The target is a bacterial GIY-YIG domain-containing protein.

Target sequence: METLYYVYVLRSLKDGMNYTGYTQNLKLRFEQHTKGKVESTKNRRPLVLIYFEGCLNQQDATHREKYLKTHYGKMYLKNRLKHWHDESSNLI

Starting nanobody, numbered sequentially along its chain: QVQLQESGGGLVQPGGSLRLSCAASGRTFRIYSASWFRQAPGKEREFVATADWRFGLIFYADSVQGRFTVSRDNAKNTVYLQMNSLKPEDTAVYYCAILVVRRGEPPSGYWGQGTQVTVSS

A model of the two together, with the target as the first chain:
Amino acid sequence: METLYYVYVLRSLKDGMNYTGYTQNLKLRFEQHTKGKVESTKNRRPLVLIYFEGCLNQQDATHREKYLKTHYGKMYLKNRLKHWHDESSNLI
Amino acid sequence: QVQLQESGGGLVQPGGSLRLSCAASGRTFRIYSASWFRQAPGKEREFVATADWRFGLIFYADSVQGRFTVSRDNAKNTVYLQMNSLKPEDTAVYYCAILVVRRGEPPSGYWGQGTQVTVSS
Repeated sequence: METLYYVYVLRSLKDGMNYTGYTQNLKLRFEQHTKGKVESTKNRRPLVLIYFEGCLNQQDATHREKYLKTHYGKMYLKNRLKHWHDESSNLI
Repeated sequence: QVQLQESGGGLVQPGGSLRLSCAASGRTFRIYSASWFRQAPGKEREFVATADWRFGLIFYADSVQGRFTVSRDNAKNTVYLQMNSLKPEDTAVYYCAILVVRRGEPPSGYWGQGTQVTVSS
């Protein structure tokens, strides 16, 4: 079975800012964040998963994580998620 | 403006059950994610449960796993925390937080004012 490598983005409902991370086990890592076992996000809970990407190569995932933390990566992500914002509003 | 009102707290004997409600008032919206926290006197606020119904991700604190269940009723804009087999250590003020999504605005979190749950030994 091939291993998937994930880059993920959480939104803090406390401060409205994002967190970008890397993991091979997305469900487990999100659970760790939720339970306060990740120091960098412990005091920023609750956290909501808003985006993730999977790929087949670890280096590609870590390079992507690094990119998404840059100014241009943040602009990319804002653009990538614009319809999620609009689509969610339409469900009301 | 969205306001959250927790209710359903009270005094209950050990082994008893309560259902907490977290009702959102104001404009119509949908609840996609909710979290419950609690705070006992002299302690830090503690995680109880979270649910993200969009992704089917539901987590509970180890201390409540198997006894508490989070649910929602979209027609009523309400989140519930069903608490069974209550123990004295469950005594706390319980808070809810929800993700609200509205057209043209970033997703926003809202917190309730809390409801007291007391489990007498």

No experiment stands behind what follows: structures and binding outcomes alike are predictions.

## Mutant 1

R30E + F59Q + A97F + G109I in the binder is expected to lower affinity sharply. The starting design, our reference, lays its CDR2 residue Phe59 against Lys27, Phe30, Glu31 and Thr34 of a target helix, and its Arg30 against target Leu91. Binder Ala97 and Gly109 only graze the target.

The mutant has no reliable pose, so its contacts cannot be read. Losing the aromatic ring and crowding two small positions are both plausible costs, but four simultaneous swaps cannot be separated.

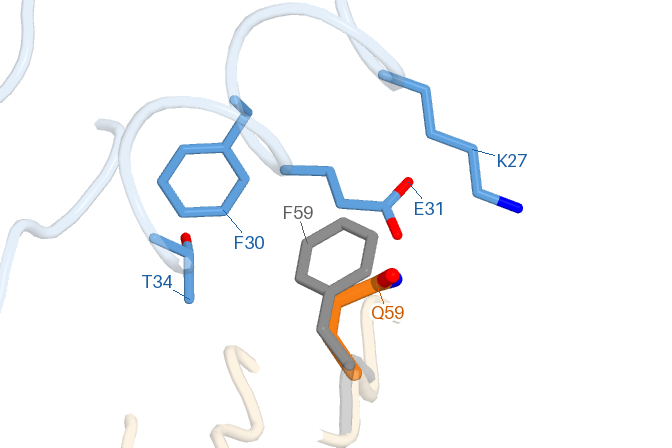
F59Q, laid onto the earlier design's pose, by target Lys27, Phe30, Glu31 and Thr34, with the old side chain gray, the new one orange and target residues blue. Here and below, any dashes link polar atoms that lie close in one sampled model; the text follows the consensus of the predictions, so the two can differ.

## Mutant 2

What Y32I + S33A produces is essentially unaltered predicted binding. In CDR1, Tyr32 rests on target Leu91 and Ser33 brushes target Val48, whereas neither replacement holds a steady contact. Those contacts appear dispensable in this setting. A tie does not displace the reference.

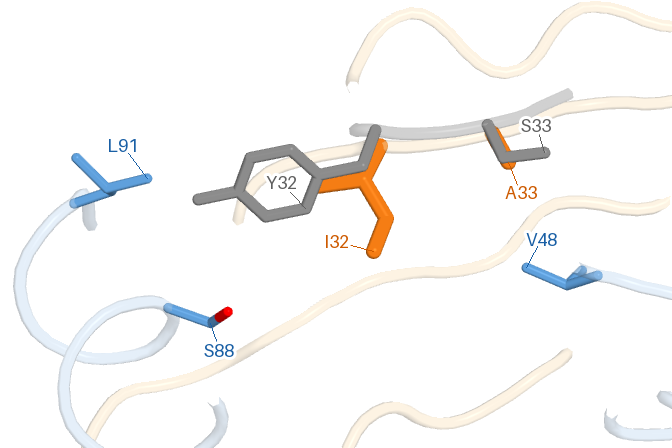
Y32I + S33A with target Val48, Ser88 and Leu91.

## Mutant 3

The thing to know about S35A + R102K is that it leaves the modelled interaction about as strong as before. Binder Ala35 sits on target Pro46 just as serine does, suggesting that the hydroxyl is unnecessary. In CDR3, a backbone hydrogen bond from Arg102 to target Ser89 gives way to glancing contacts from lysine, while binder Pro107 settles against target His85. Loss and gain may cancel, and the reference stands.

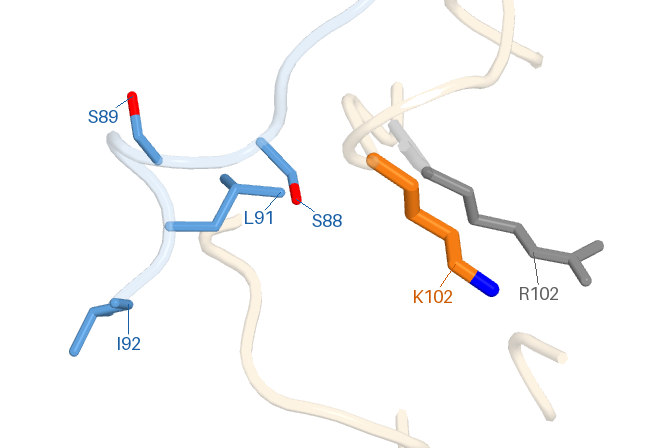
R102K with target Ser88, Ser89, Leu91 and Ile92.

## Mutant 4

By the model's reckoning, F29D + V101N is about as good a binder as the reference. Binder Phe29 packs against target Ile92, and binder Val101 against target Ser88; their polar replacements only skim this end of the target chain. Neither hydrophobic side chain seems essential. The swaps are not kept.

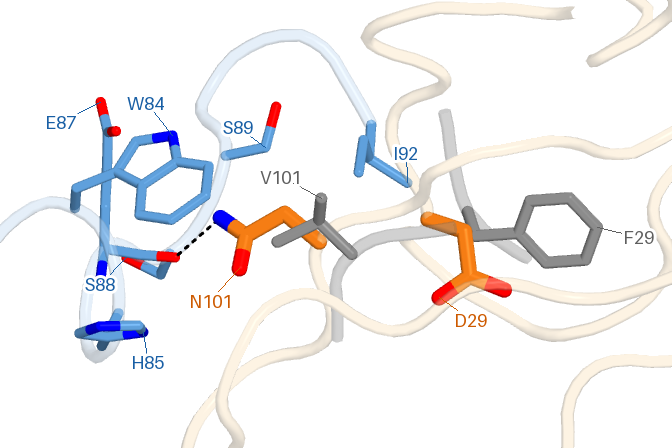
F29D + V101N with target Trp84, His85, Glu87, Ser88, Ser89 and Ile92.

## Mutant 5

In terms of predicted binding, R54V + F55D + L57W + V101Y is a step backward. Three swaps fall in CDR2, where Arg54 hydrogen-bonds to the backbone of target Leu49, Phe55 leans on that leucine, and Leu57 meets target Lys27 and Phe30. The fourth enlarges the residue beside target Ser88.

The model cannot place this mutant with confidence. A charge against leucine or a bulky indole against the helix could each be responsible.

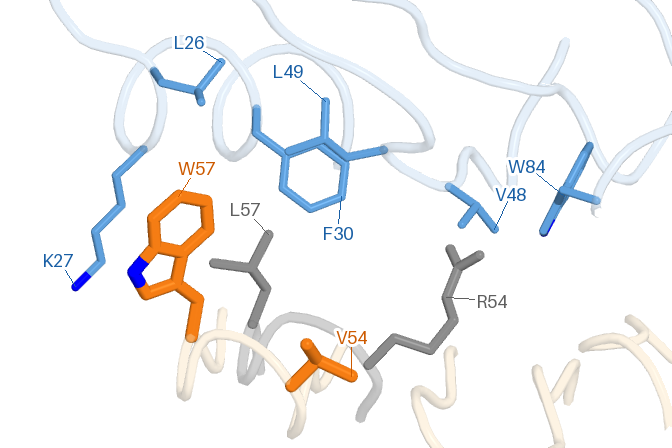
R54V + L57W with target Leu26, Lys27, Phe30, Val48, Leu49 and Trp84.

## Mutant 6

D52R on the binder: predicted binding down against the reference. Asp52, in CDR2, lightly touches Val48 and Leu49 on a target strand, and with arginine no dependable pose emerges. Because this swap comes alone, the loss belongs to position 52. A long, positive side chain probably fits poorly beside this hydrophobic stretch.

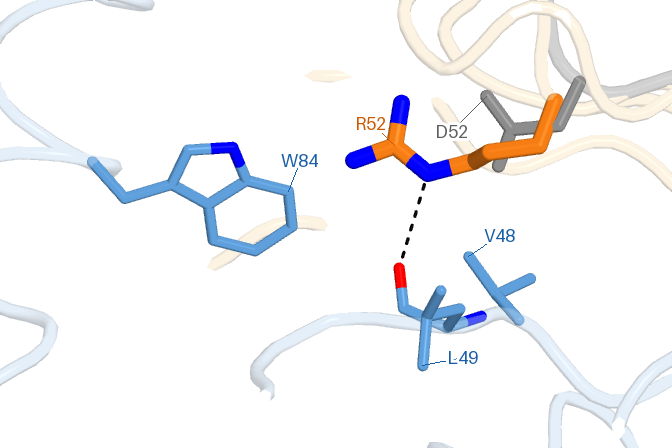
D52R with target Val48, Leu49 and Trp84.

## Mutant 7

T50D + D52G + F59W + P107I in the binder is expected to cost a great deal of affinity. Binder Thr50 and Phe59 both contact target Thr34, while Asp52 grazes the target strand and Pro107 grazes target Arg11 and Trp84.

The mutant's placement is uncertain. It brings a charge and a larger ring to the same helix face, and may also loosen two loops by adding a glycine and removing a proline. No one swap can be blamed.

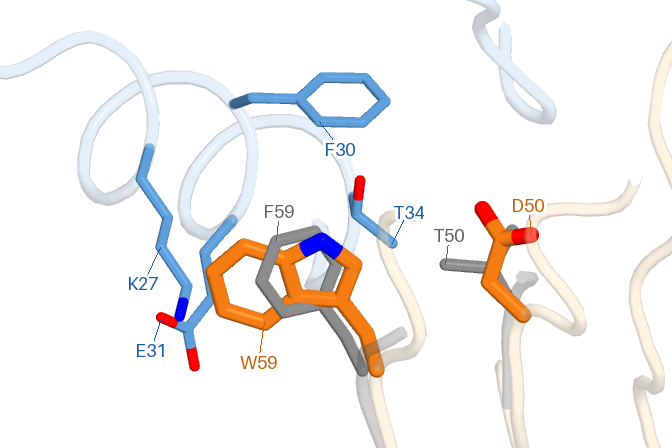
T50D + F59W, laid onto the earlier design's pose, with target Lys27, Phe30, Glu31 and Thr34.

## Mutant 8

What L99Y produces is tighter predicted binding. Leu99, in CDR3, packs against target Leu13 and Val48. Tyrosine keeps both and also reaches target Trp84, although binder Tyr32 loses its hold on target Leu91.

The likely explanation is that a larger, flat side chain covers more of this hydrophobic patch. This single-swap mutant becomes the reference.

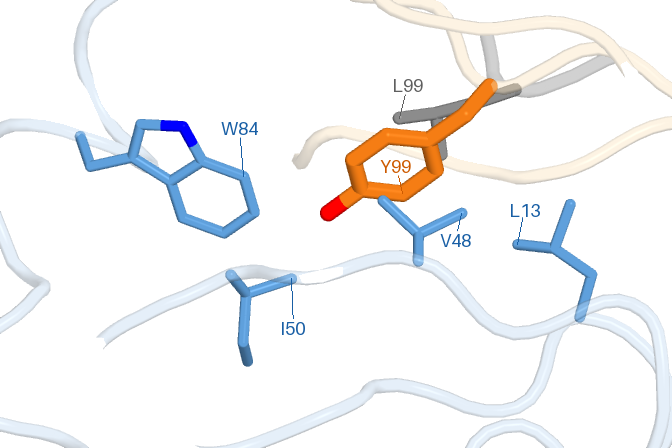
L99Y with target Leu13, Val48, Ile50 and Trp84.

## Mutant 9

The thing to know about R54I + I98L is that it strengthens the modelled interaction. Binder Arg54 gives up its hydrogen bond to the backbone of target Leu49, and isoleucine makes no lasting contact in return. Binder position 98 brushes target Leu13 before and after. Elsewhere, binder Asp52 now meets target Phe30.

These contacts do not readily explain the gain, though they suggest that the arginine's hydrogen bond is expendable. Both swaps enter the reference.

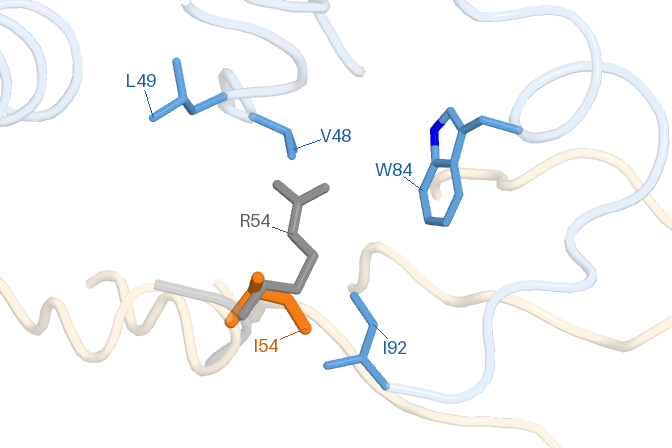
R54I with target Val48, Leu49, Trp84 and Ile92.

## Mutant 10

By the model's reckoning, S33R + R102L is a weaker binder than the reference. Where Ser33 only grazes target Val48, arginine packs against it and hydrogen-bonds to the backbone of target Leu49. Binder position 102 remains peripheral.

Three other contacts disappear: binder Tyr32 with target Trp84, binder Asp52 with target Phe30, and binder Phe59 with target Thr34. The arginine may win its contacts by displacing its neighbours, so always look beyond the swapped residue.

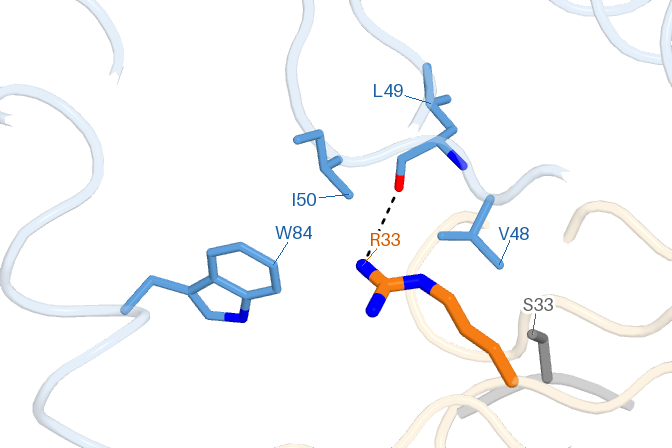
S33R with target Val48, Leu49, Ile50 and Trp84.

## Mutant 11

In terms of predicted binding, F55E + E105G is a loss relative to the reference. Binder Phe55 lies against target Leu49 and Phe52; glutamate retains only the leucine and puts a charge on a nonpolar surface. In CDR3, the backbone hydrogen bond from Glu105 to target Ser88 fades to a light touch with glycine. Either change could account for the result.

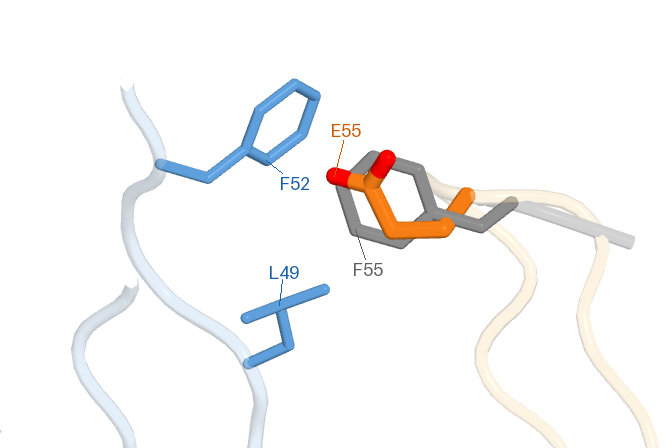
F55E with target Leu49 and Phe52.

## Mutant 12

L57R + Y99F + R102F + G109D on the binder: predicted binding far down. In the reference, Leu57 contacts target Lys27 and Phe30, while Tyr99 covers target Leu13, Val48 and Trp84 and also hydrogen-bonds to that tryptophan. Binder Arg102 and Gly109 are marginal.

No trustworthy pose is found. Arginine would approach a target lysine, phenylalanine lacks the tyrosine hydroxyl, and aspartate would lie near target Leu13. All are possible penalties, and none is isolated.

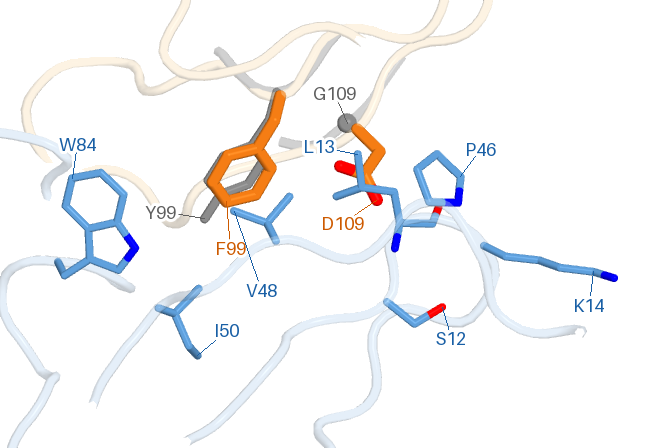
Y99F + G109D, laid onto the earlier design's pose, with target Ser12, Leu13, Lys14, Pro46, Val48, Ile50 and Trp84.

## Mutant 13

S35R + G104E in the binder is expected to reduce affinity severely. Binder Ser35 sits against target Pro46, and Gly104 just touches target Asp86. The mutant's binding mode is unresolved.

Since alanine is tolerated at position 35 in mutant 3, arginine may simply be too large there. Glutamate could also be repelled by the target aspartate, or restrict the CDR3 backbone.

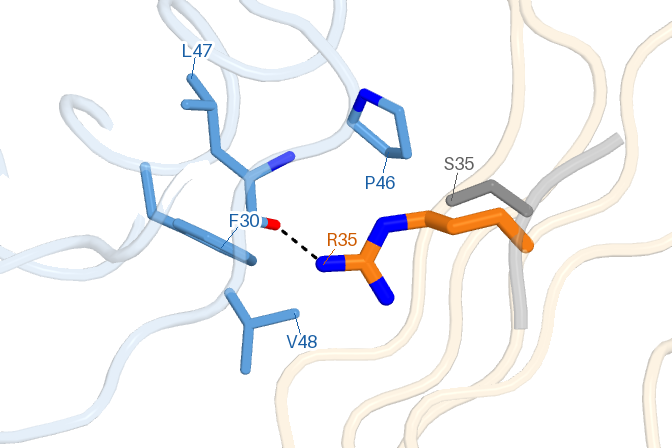
S35R with target Phe30, Pro46, Leu47 and Val48.

## Mutant 14

What R30G + D52E produces is weaker predicted binding. Binder Arg30, which rests on target Ile92 in this reference, loses steady contact as glycine. Glu52 keeps the aspartate's contact with target Phe30 and adds Val48, but binder Tyr99 no longer packs against target Trp84. The longer acid may crowd the strand, although the missing arginine could matter as much.

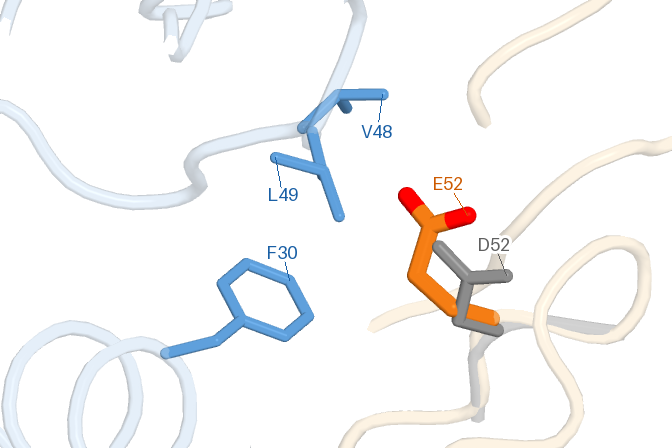
D52E with target Phe30, Val48 and Leu49.

## Mutant 15

The thing to know about D52N + V101A is that it tightens the modelled interaction. Binder Asn52 stays against target Phe30 and adds a hydrogen bond to the backbone of target Leu49. Ala101 surrenders the valine's packing on target Trp84 and Ser88.

Around them, binder Ser33 gains target Val48, and binder Phe55 and Tyr99 both gain target Ile50, while binder Phe59 leaves target Thr34. A neutral amide of aspartate's size plausibly allows a closer fit to the strand, but the credit belongs to the pair. Both are carried forward in the new reference.

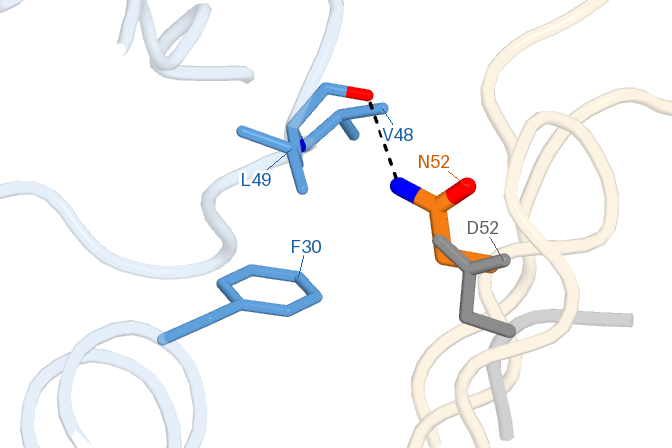
D52N with target Phe30, Val48 and Leu49.

## Mutant 16

By the model's reckoning, L98I + S108G is a much weaker binder than the reference. Binder position 98 grazes target Leu13 with either side chain, and position 108 has no stable contact in either form. The contacts leave this large drop unexplained. Restoring a β-branched residue and adding a flexible glycine might alter the shape of CDR3.

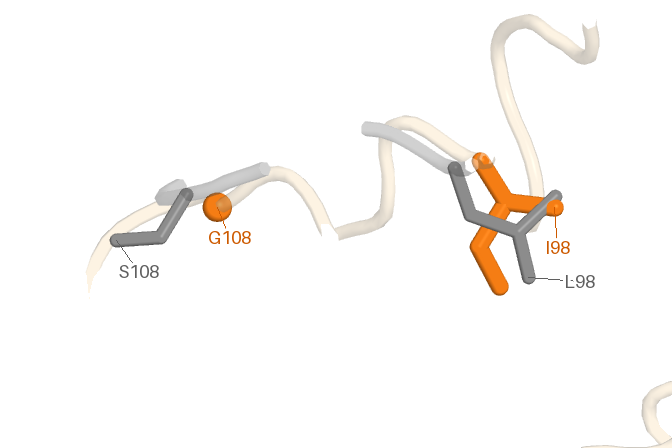
L98I + S108G, with no target residue close enough to be drawn.

## Mutant 17

In terms of predicted binding, R102G is a step down from the reference. Binder Arg102 only brushes target Ser88, and glycine brushes Ser88 and Ser89. So little changes at the interface that the cause is unclear; extra loop flexibility is one possibility. The swap is not kept here.

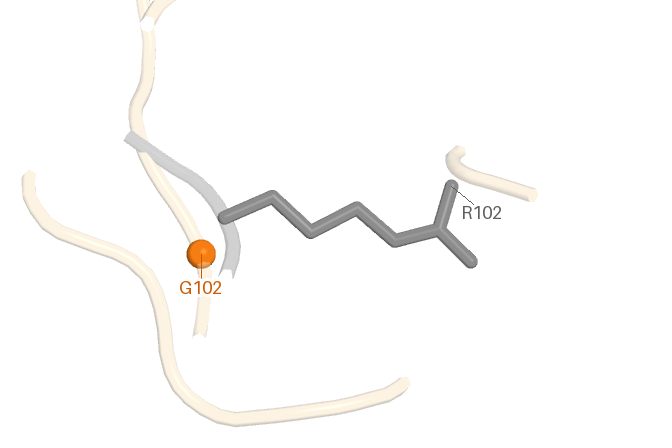
R102G, with no target residue near enough to be shown.

## Mutant 18

Y32L + S33A + L57M + R102G on the binder: predicted binding up. Binder Leu32 and Ala33 preserve their predecessors' contacts with target Trp84 and Val48 respectively, and Gly102 stays marginal. Met57 keeps the leucine's contacts with target Lys27 and Phe30 and extends to Leu26 and Leu49.

A flexible, unbranched side chain seems well suited to reaching between the target's helix and strand, though methionine is never tested alone. Note that R102G, unfavorable by itself, comes along: the other swaps either outweigh it or change its effect. All four join the reference.

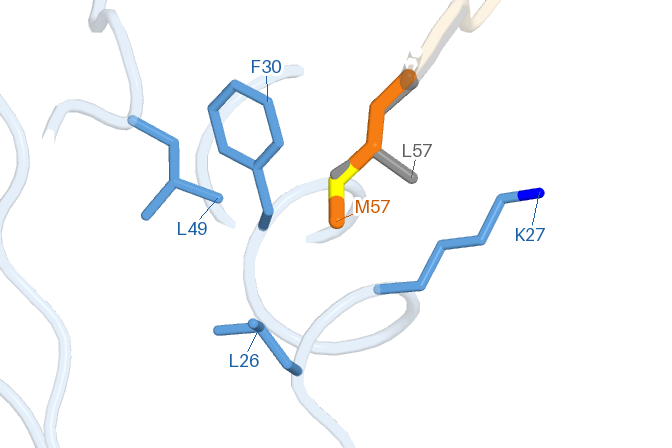
L57M with target Leu26, Lys27, Phe30 and Leu49.

## Mutant 19

N52D + A97L in the binder is expected to lower affinity greatly. Binder Asp52 retains both the contact with target Phe30 and the hydrogen bond to the backbone of target Leu49, so that bond is not unique to asparagine. Leu97 presses on target Leu13 and Pro46, which alanine only skims.

Meanwhile, binder Tyr99 loses target Ile50, and binder Ala101 loses the contact with target Ser88 that it has in this reference. The leucine may wedge CDR3 away, or the restored charge may be costly beside nonpolar residues. The reference is unchanged.

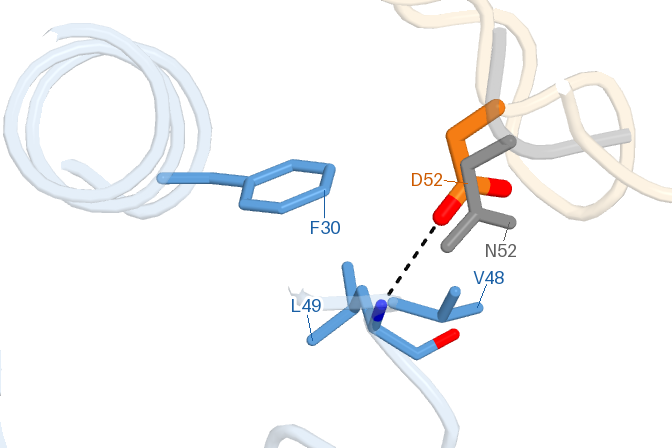
N52D with target Phe30, Val48 and Leu49.

## The resulting design

The best design overall is mutant 18, which carries Y32L + S33A + D52N + R54I + L57M + I98L + L99Y + V101A + R102G. It is predicted to bind far better than the start, and its interface is modelled with confidence.

Final sequence: QVQLQESGGGLVQPGGSLRLSCAASGRTFRILAASWFRQAPGKEREFVATANWIFGMIFYADSVQGRFTVSRDNAKNTVYLQMNSLKPEDTAVYYCALYVAGRGEPPSGYWGQGTQVTVSS

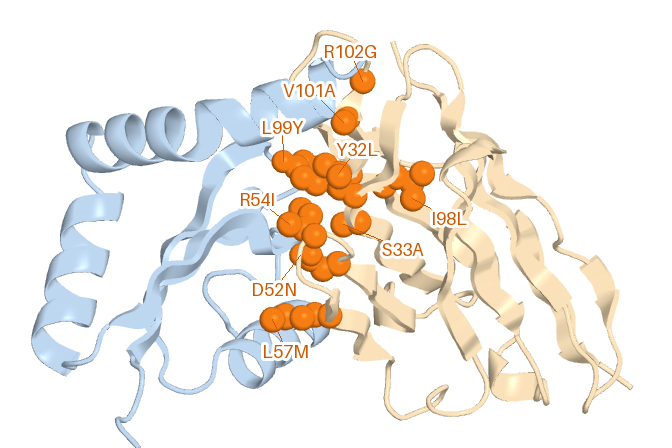
The whole final complex, with the target pale blue, the binder pale orange and side chains that differ from the start as orange spheres.

## What the target wants

The predictions favor hydrophobic coverage of the target strand from Val48 to Phe52 and the helix beside it. Binder Tyr99 covers target Leu13, Val48 and Ile50, and is the only gain traced to a single swap. Binder Phe55 spans target Leu49 to Phe52, flexible Met57 bridges helix and strand, and Phe59 lies along target Lys27, Phe30 and Glu31. At binder position 52, compact, neutral asparagine is favored, touching target Phe30 and hydrogen-bonding to the Leu49 backbone.

The framework contributes too, through residues never varied: binder Phe37 on target Pro46, Phe47 on target Thr34 and Lys35, and a salt bridge from Asp62 to that lysine. Binder Leu32, Ile54 and Pro107 gather around target Trp84, while contacts toward the target's C-terminus appear more negotiable.

The predictions also favor small residues at binder positions 33, 35 and 97, and leucine at 98. They disfavor arginine at 52 and, on the weaker evidence of combined swaps, new charges at 50, 55 or 57, replacing Phe59, and bulk that gains a local contact while its neighbours lose theirs.